Target, ribosomal protein S18-alanine N-acetyltransferase from Acidobacteriota (possibly one domain of it): MKIRQFSTEDVNSLLAIQVKCPAAAGWLDSDYVRLAGYPGGMILVAELETMDPPKVLGFAAFHRVIDEADLGNIAVDPAHQRQGIGRALLREARRRLQAAGAKRVFLEVRESNHSALQLYYSLGFGLQTRRKEYYRDPVEDALVLCWELFPPADLPATPL
Binder, the starting nanobody (VHH): QVQLQESGGGLVEAGGSLRLSCLGSGLITYFREVGWFRQAPGKEREFVASIKVIFGKTNYADSVKGRFTISRDNAKNTVYLQMSSLKPEDTAVYYCAGDNVLSYSVWGQGTQVTVSS

The predicted pose of the binder on its target:
């Protein structure tokens, strides 16, 4: 499996995954192309390169302004979920966002999306706030999470 | 730093429509989110609507859902608030504001909207 940057040839693959993932944002093809064209836009694609043609397994889409970034959409093909693809996408995004100068990544997530929350908390995202009735169909609150990309080093406490 | 300026306020009859504009002095894609707030005399300022500038996700206060629509035109550095089915209760000074993180740190000077019965 390879994590790489999006190209416009990927749009139909991303849409095919998105439609299978109810928790993903409902973006149009033009939304992906426009984001990729913005300064600070970054879309990562997870690809199973051993197939012919190579198969897109998942993606994550970000936008950075100065030292802060937002995760706008993320999805993994349901046939390949629970294989660490979402984690791999986010770890590679962290590396690239850090190199571009980002210190923090924010996201919104349905409070009922327990599997996504488990993933985000395991990576070190922390709860910042709640946006009441942020989501529709059904109506639901969002949790706003923040990932500090340069947290203080956690050293074991040494008794003095 | 990008500054914001509101326009389009005025007097309108109940049931009428009005479009507010929030013009940035530079690229509004500099903001993570732009929102509209309002303050009626003797009341606290309240949230009306917001839009994620790049991603397009919108959010609305319950009191305006179905009547107000927020949108943006990034090429014109402008965020709009289309208000319809206006009520006297919508009378307020309307502010637009830009959010860099979780707080709105850049504010316009406001535009008056008055809805007559």
């Amino acid at each position: 499996m390879k994590i790489r940057q999006f190209s416009t040839e990927d749009v139909n693959s991303l849409l095919a995954i998105q439609v299978k993932c109810p928790a993903a944002a409902g973006w149009l093809d033009s939304d992906y192309v426009r984001l990729a064209g913005y300064p600070g836009g970054m879309i990562l694609v997870a690809e199973l390169e051993t197939m012919d043609p190579p198969k897109v397994l998942g993606f994550a889409a970000f936008h950075r302004v100065i030292d802060e970034a937002d995760l706008g959409n993320i999805a993994v093909d349901p046939a390949h979920q629970r294989q660490g693809i979402g984690r791999a996408l986010l770890r590679e995004a962290r590396r690239r966002l850090q190199a571009a100068g980002a210190k923090r990544v924010f996201l919104e997530v349905r409070e009922s999306n327990h599997s996504a929350l488990q993933l985000y908390y395991s990576l070190g995202f922390g709860l910042q706030t709640r946006r009441k009735e942020y989501y529709r169909d059904p109506v639901e609150d969002a949790l706003v999470l923040c990932w500090e990309l340069f947290p203080p080093a956690d050293l074991p406490a040494t008794p003095l | 730093q990008v500054q914001l300026q509101e326009s389009g306020g005025g007097l309108v009859e109940a049931g009428g429509s009005l479009r507010l504009s929030c013009l940035g002095s530079g690229l509004i894609t500099y903001f993570r989110e732009v929102g509209w707030f309002r303050q009626a005399p003797g009341k606290e300022r309240e949230f009306v609507a917001s839009i994620k500038v790049i991603f397009g996700k919108t959010n609305y206060a319950d009191s305006v859902k179905g009547r107000f629509t927020i949108s943006r035109d990034n090429a014109k550095n402008t965020v709009y608030l289309q208000m319809s089915s206006l009520k006297p209760e919508d009378t307020a000074v309307y502010y637009c504001a830009g959010d860099n993180v979780l707080s709105y740190s850049v504010w316009g000077q406001g535009t008056q909207v008055t809805v007559s019965s």

Both chains were numbered sequentially from the first residue shown, so binder positions do not follow an antibody numbering scheme. The enzyme acetylates the N-terminal alanine of ribosomal protein S18. No measurement supports anything below: the structures and the binding outcomes alike were computed.

The site on the target mixed greasy, acidic and basic patches. W27, L35, Y38 and H63 formed a largely aromatic and hydrophobic area, D70 and E108 supplied negative charge, R131 supplied positive charge, and F106 and Y134 offered further rings. In the starting design, binder F55 (CDR2) lay against W27, L35, H63, D70 and G72, with I54 beside it on Y38 and H63. Binder R32 (CDR1) and K52 (CDR2) both formed salt bridges with D70 and E108, while E33 (CDR1) paired with R131. From CDR3, V101 and L102 rested on F106. K57 and N59 contacted Y134. This design was the first incumbent, and each step was compared with the incumbent of the moment.

The first step combined T29N in CDR1 with K52V in CDR2. The pair was predicted to be strongly damaging, and the incumbent stayed. T29 had made only faint contact with Y38, H63 and V65, whereas K52 had held salt bridges with D70 and E108. The model gave no reliable placement for the variant, so its new contacts are unknown. Valine carries no charge, which probably left the two acids less well answered.

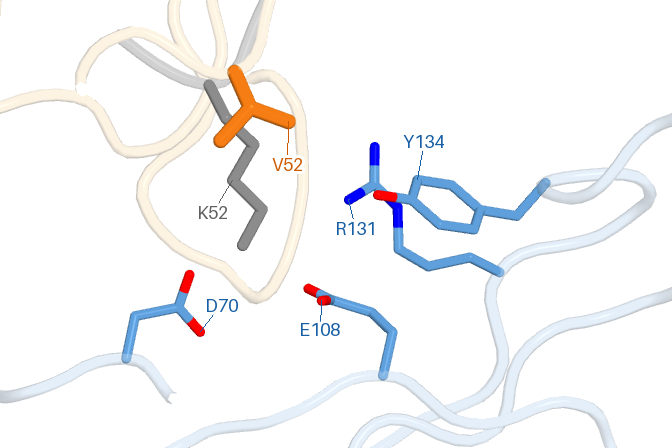
K52V, with the old side chain in gray, the new one in orange and target residues D70, E108, R131 and Y134 in blue. Dashes in these pictures mark polar contacts in a single prediction; the description keeps to bonds found in a majority of the models.

Next came I54Q/F55K, two neighbors in CDR2. Computed binding went down sharply, and neither substitution was kept. Both original side chains had sat on the hydrophobic area, I54 on Y38 and H63, F55 on W27 and L35 among others. No trustworthy pose was available for the replacements. A likely reason is that polar glutamine and charged lysine suit such a surface poorly.

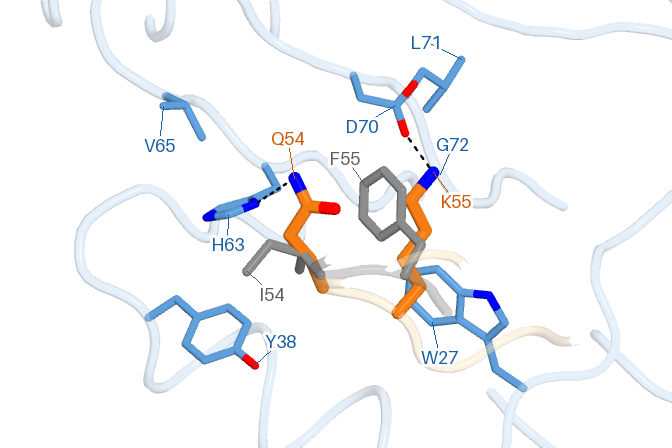
I54Q and F55K near target residues W27, Y38, H63, V65, D70, L71 and G72.

The following step was T29H/Y30T/F55V, spanning CDR1 and CDR2. Predicted affinity was far lower, and the incumbent was unchanged. Y30 had rested on I66 and F55 on its wide set of residues, while T29 had contributed little. The variant's pose was again too uncertain to read. Valine is hydrophobic but much smaller than phenylalanine and has no ring, which may have cost contact, though the three changes cannot be separated.

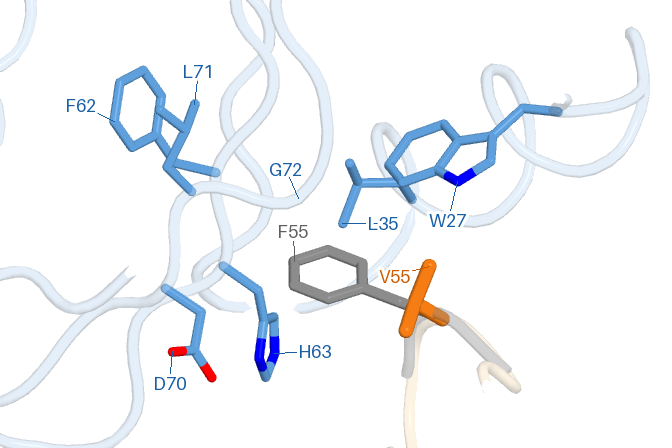
F55V laid onto the earlier design's pose, near target residues W27, L35, F62, H63, D70, L71 and G72.

F55L/L102I paired CDR2 with CDR3. This too was predicted to be severely damaging and was dropped. L102 had lain against F106 and Q128, and isoleucine is close to leucine in size and polarity. Leucine at 55 stays greasy but lacks the aromatic ring, so that loss is the more plausible cause. With no dependable pose, this remains a guess.

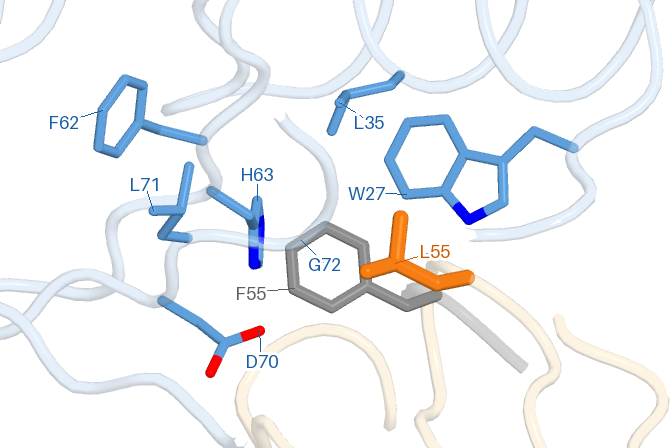
F55L near target residues W27, L35, F62, H63, D70, L71 and G72.

In E33Y/F55H, computed binding went down, though less drastically, and the incumbent stayed. Here the new contacts could be read. Y33 lost the salt bridge with R131 but gained hydrogen bonds to E108 and Y134 and lay against R131 and Y134. H55 kept only W27, with a hydrogen bond and packing, and R32 no longer packed against D70. The smaller, more polar ring at 55 probably filled the hydrophobic area less well.

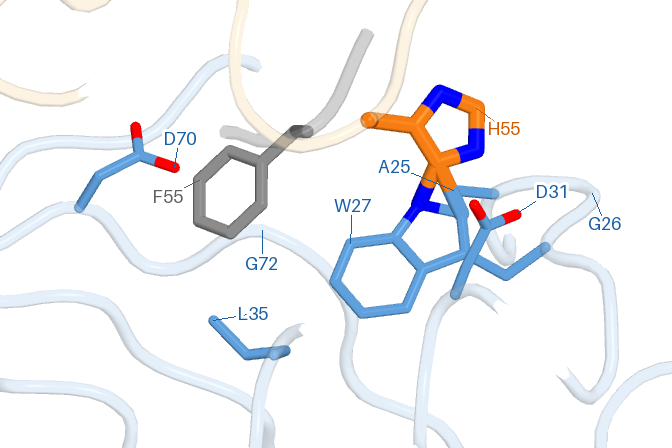
F55H near target residues A25, G26, W27, D31, L35, D70 and G72.

V101G/L102Q changed two adjacent CDR3 residues. The pair was predicted to be tolerated, with computed binding about level, so the incumbent was kept. G101 had only faint contact with E68 and F106, where V101 had packed on both. Q102 still lay against F106 and Q128, as L102 had. The long glutamine side chain may have preserved enough of that contact.

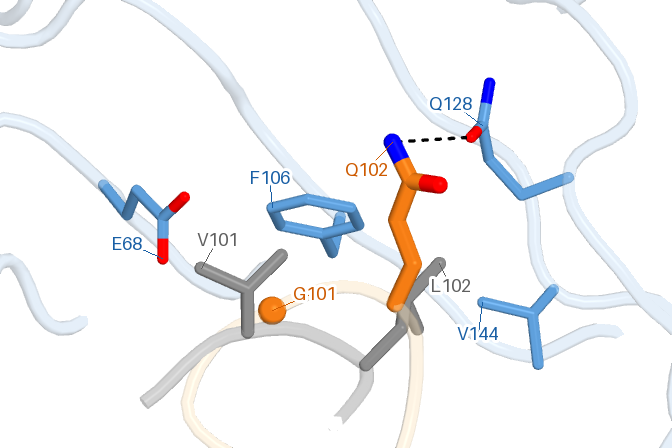
V101G and L102Q near target residues E68, F106, Q128 and V144.

N100R/L102G, also in CDR3, was predicted to be advantageous and became the new incumbent, still with V101. N100 had barely reached E68. R100 formed salt bridges with D67 and E68, hydrogen-bonded to the backbone of V65, and packed on V65, I66 and E68. G102 kept only slight contacts, including with F106 and Q128. The gain plausibly came from placing positive charge beside two acids, but the model did not test R100 without G102.

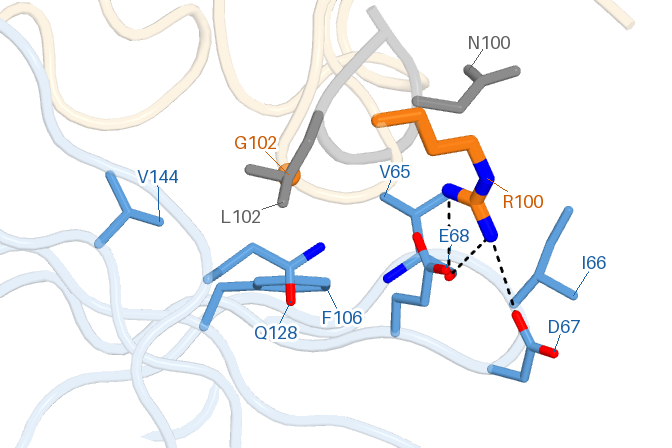
N100R and L102G near target residues V65, I66, D67, E68, F106, Q128 and V144.

R32S/N59L/R100L followed. Predicted affinity was far lower, and all three substitutions were discarded. R32 had bridged D70 and E108 and packed on F106, R100 had bridged D67 and E68, and N59 had touched Y134. The variant's pose was not reliable. Serine and leucine are uncharged, so two positive charges were lost opposite an acidic stretch, which likely mattered.

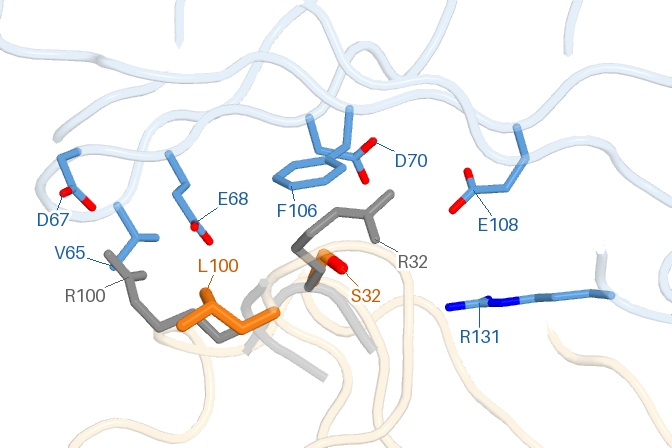
R32S and R100L near target residues V65, D67, E68, D70, F106, E108 and R131.

R32K/G102R kept the charge at 32 and added another at 102, yet it was predicted to be highly damaging, and the incumbent held. K32 only packed on D70. R102 took up salt bridges with D70 and E108 and packed on F106, E108 and V144, but it also sat close to the like charge of R131. K52 lost its bridge with D70, and N59 its contact with Y134. Crowding of positive charges around the same acids is one possible explanation.

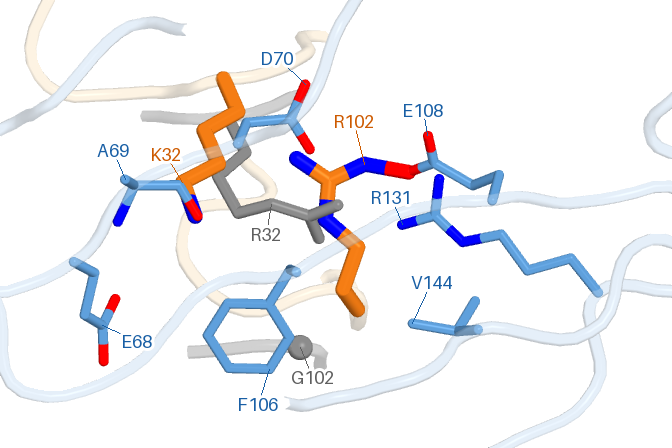
R32K and G102R near target residues E68, A69, D70, F106, E108, R131 and V144.

With K52Y/I54P in CDR2, computed binding dropped steeply and nothing was carried forward. K52 had bridged D70 and E108, and I54 had packed on Y38 and H63. No confident placement showed what replaced them. Tyrosine is neutral and cannot form those salt bridges, which may be part of the cause.

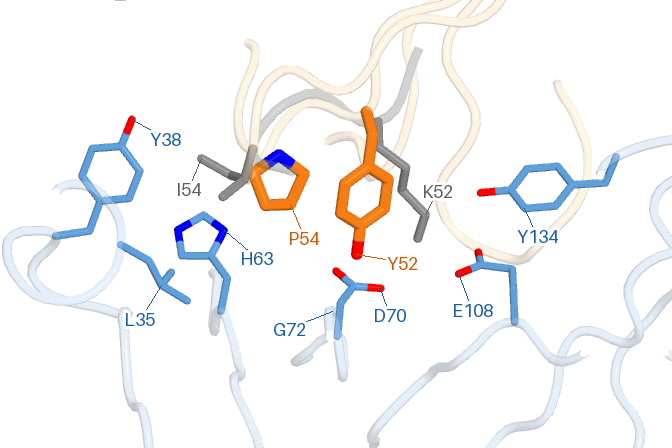
K52Y and I54P near target residues L35, Y38, H63, D70, G72, E108 and Y134.

T29L/G56P/V101T touched all three CDRs. Predicted affinity was higher, and the triple change became the incumbent. L29 now packed on Y38, where T29 had made only faint contacts elsewhere. P56 lay against W27 and D31, where G56 had no steady contact, and F55 also reached F62. T101 touched F106 and Q128 lightly, much as V101 had. Added nonpolar surface at 29 and 56 may explain the gain, but the shares of the three cannot be told apart.

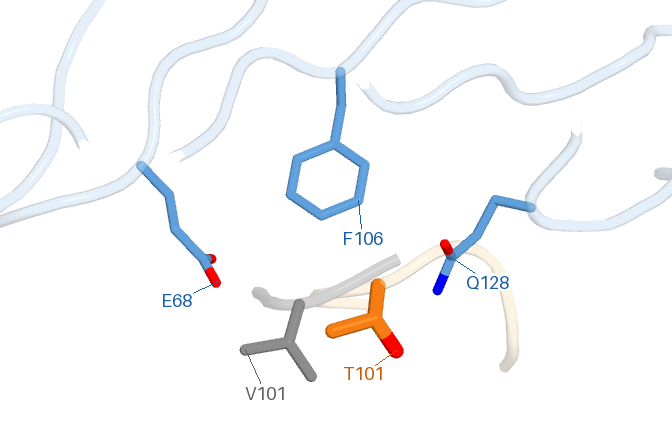
V101T near target residues E68, F106 and Q128.

E33L/F55T was predicted to be damaging, and the incumbent remained. E33 had formed a salt bridge with R131 and a hydrogen bond to Y134; L33 only packed on R131. T55 kept W27 and G72 and hydrogen-bonded to D70, but lost L35, F62, H63 and L71. The small, partly polar threonine probably could not cover that area, and losing the charge at 33 may have added to the harm.

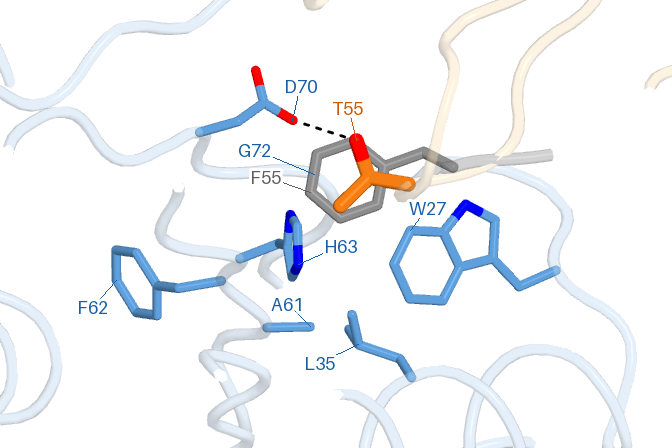
F55T near target residues W27, L35, A61, F62, H63, D70 and G72.

F55V/Y104K went down much further in computed binding and was not kept. V55 reached only W27 and D31. Y104, in CDR3, had grazed R131, and K104 had no steady contact. R32 also stopped packing on F106, and E33 lost its hydrogen bond to Y134. Valine's small size fits the lost coverage at 55, while lysine near R131 may have added repulsion.

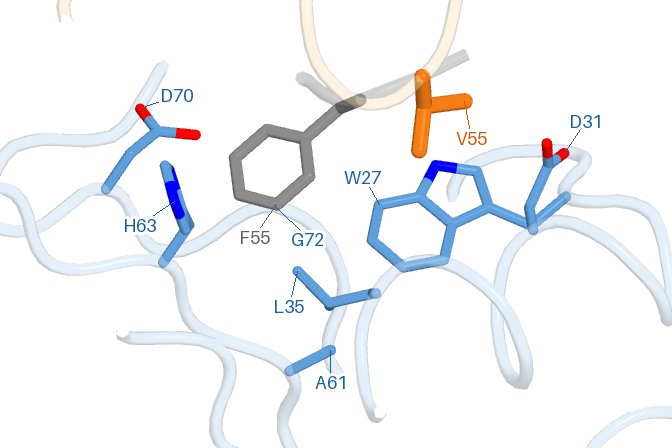
F55V near target residues W27, D31, L35, A61, H63, D70 and G72.

K52Y/F55L was likewise predicted to be severely damaging, leaving the incumbent in place. Y52 exchanged both salt bridges for hydrogen bonds to E108 and Y134. L55 held on to W27, L35 and G72 but not F62, H63, D70 or L71. The neutral residue at 52 and the ringless one at 55 probably both hurt, though they were not tested apart.

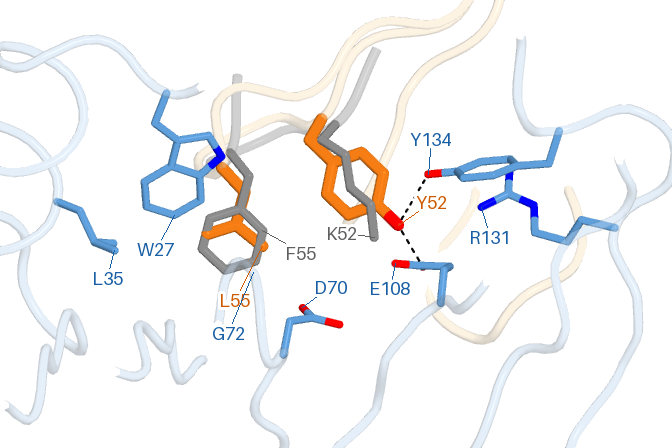
K52Y and F55L near target residues W27, L35, D70, G72, E108, R131 and Y134.

I54Y/P56L/Y104N brought a far lower predicted affinity and was rejected. Y54 actually kept Y38 and H63 and added V65. L56, however, moved from W27 and D31 to R34, N104 made no steady contact, and the salt bridge between binder D62 and target R136 disappeared. The gain at 54 did not offset the rest, and the contacts do not show which change was decisive.

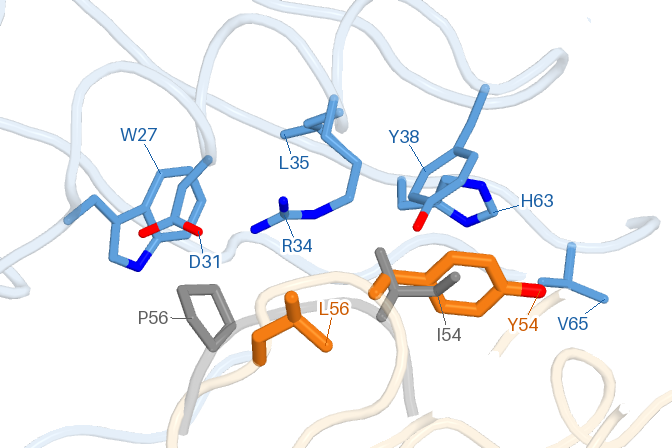
I54Y and P56L near target residues W27, D31, R34, L35, Y38, H63 and V65.

I54L/G102P was predicted to be damaging, if less extremely, and the incumbent stayed. L54 kept Y38 and H63 and gained L35, P102 packed on F106 and V144, and Y30 regained I66. The contacts therefore looked richer and do not explain the decline.

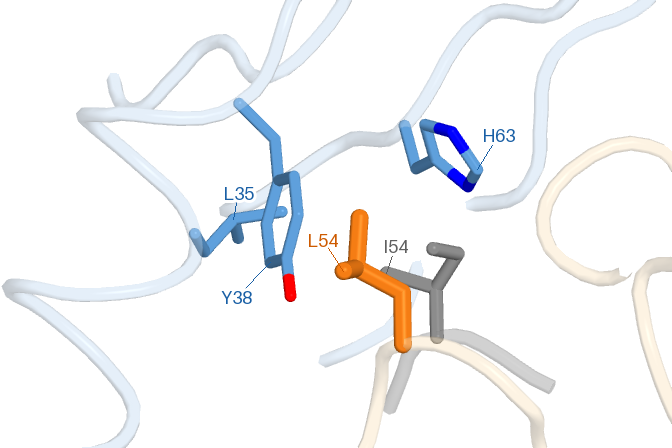
I54L near target residues L35, Y38 and H63.

R32W/P56W put two large aromatic residues into CDR1 and CDR2. Computed binding fell heavily, and neither was retained. W32 packed on H63, E68, A69, D70 and F106 but gave up the salt bridges with D70 and E108. W56 left W27 and D31 for R34, and K57 lost its packing on Y134. Bulk at 32 apparently did not make up for the missing charge.

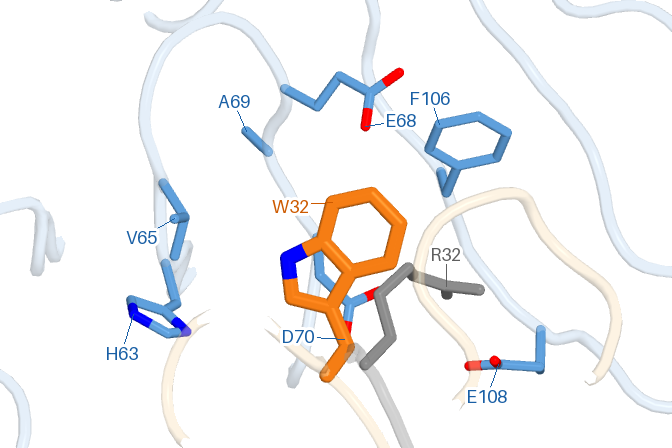
R32W near target residues H63, V65, E68, A69, D70, F106 and E108.

Y30R/F31L, both in CDR1, was predicted to be advantageous and replaced the incumbent. Y30 had no steady contact at that stage, while R30 formed a salt bridge with D67. Position 31 had no steady contact before or after, and T101 now packed on F106. The new charge pair is the likeliest source of the gain, although the two substitutions were not separated.

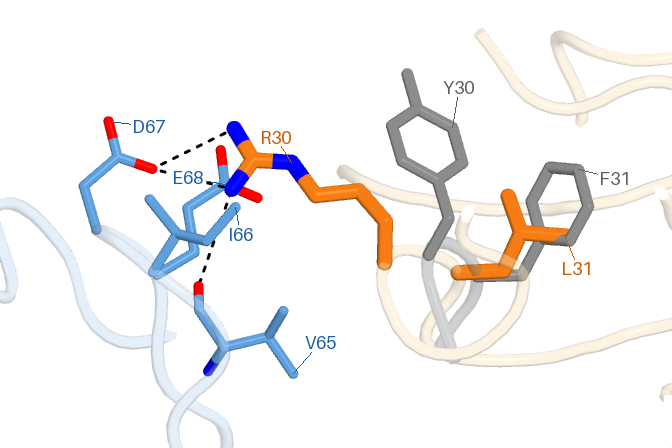
Y30R and F31L near target residues V65, I66, D67 and E68.

That last incumbent was the best design overall, with computed binding far above the start. It carried T29L, Y30R, F31L, G56P, N100R, V101T and L102G.

Final binder: QVQLQESGGGLVEAGGSLRLSCLGSGLILRLREVGWFRQAPGKEREFVASIKVIFPKTNYADSVKGRFTISRDNAKNTVYLQMSSLKPEDTAVYYCAGDRTGSYSVWGQGTQVTVSS

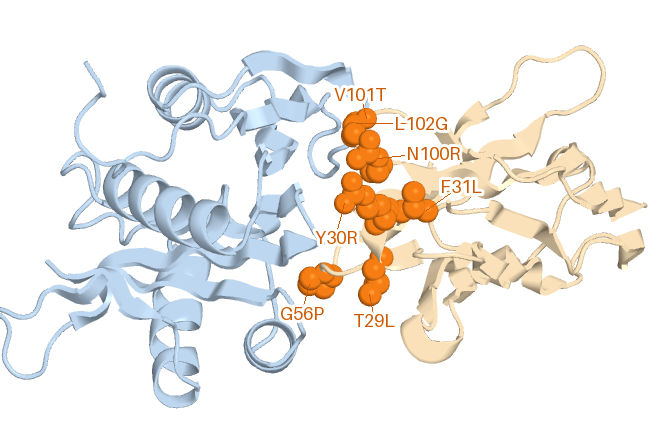
The whole final complex, with the target in pale blue, the binder in pale orange and the side chains that differ from the start as orange spheres.

The predictions favor a binder that fills the target's hydrophobic area and answers its acids with well-spaced positive charge. Position 55 wants phenylalanine: leucine, valine, threonine, histidine and lysine all appeared in weaker designs, always alongside other changes. I54 beside it is best left alone, since even variants that kept its contacts came in losing combinations. Proline at 56, against W27 and D31, came with a gain, while leucine or tryptophan there turned toward R34 in designs that lost.

R32 and K52 are the charged core, facing D70 and E108. Neutral replacements at either position accompanied large losses, and at 32 even lysine did, though G102R was present too. Arginine at 30 and 100 extends the positive charge to D67 and E68. E33 suits R131 and Y134 and is worth keeping. At 101 and 102, small residues seem sufficient: threonine and glycine are in the best design, and glycine with glutamine was tolerated. An extra arginine at 102, close to R131, is better avoided, as are polar or undersized side chains against W27, L35 and H63. Because nearly every lesson comes from combined substitutions, single changes would be the natural way to test them.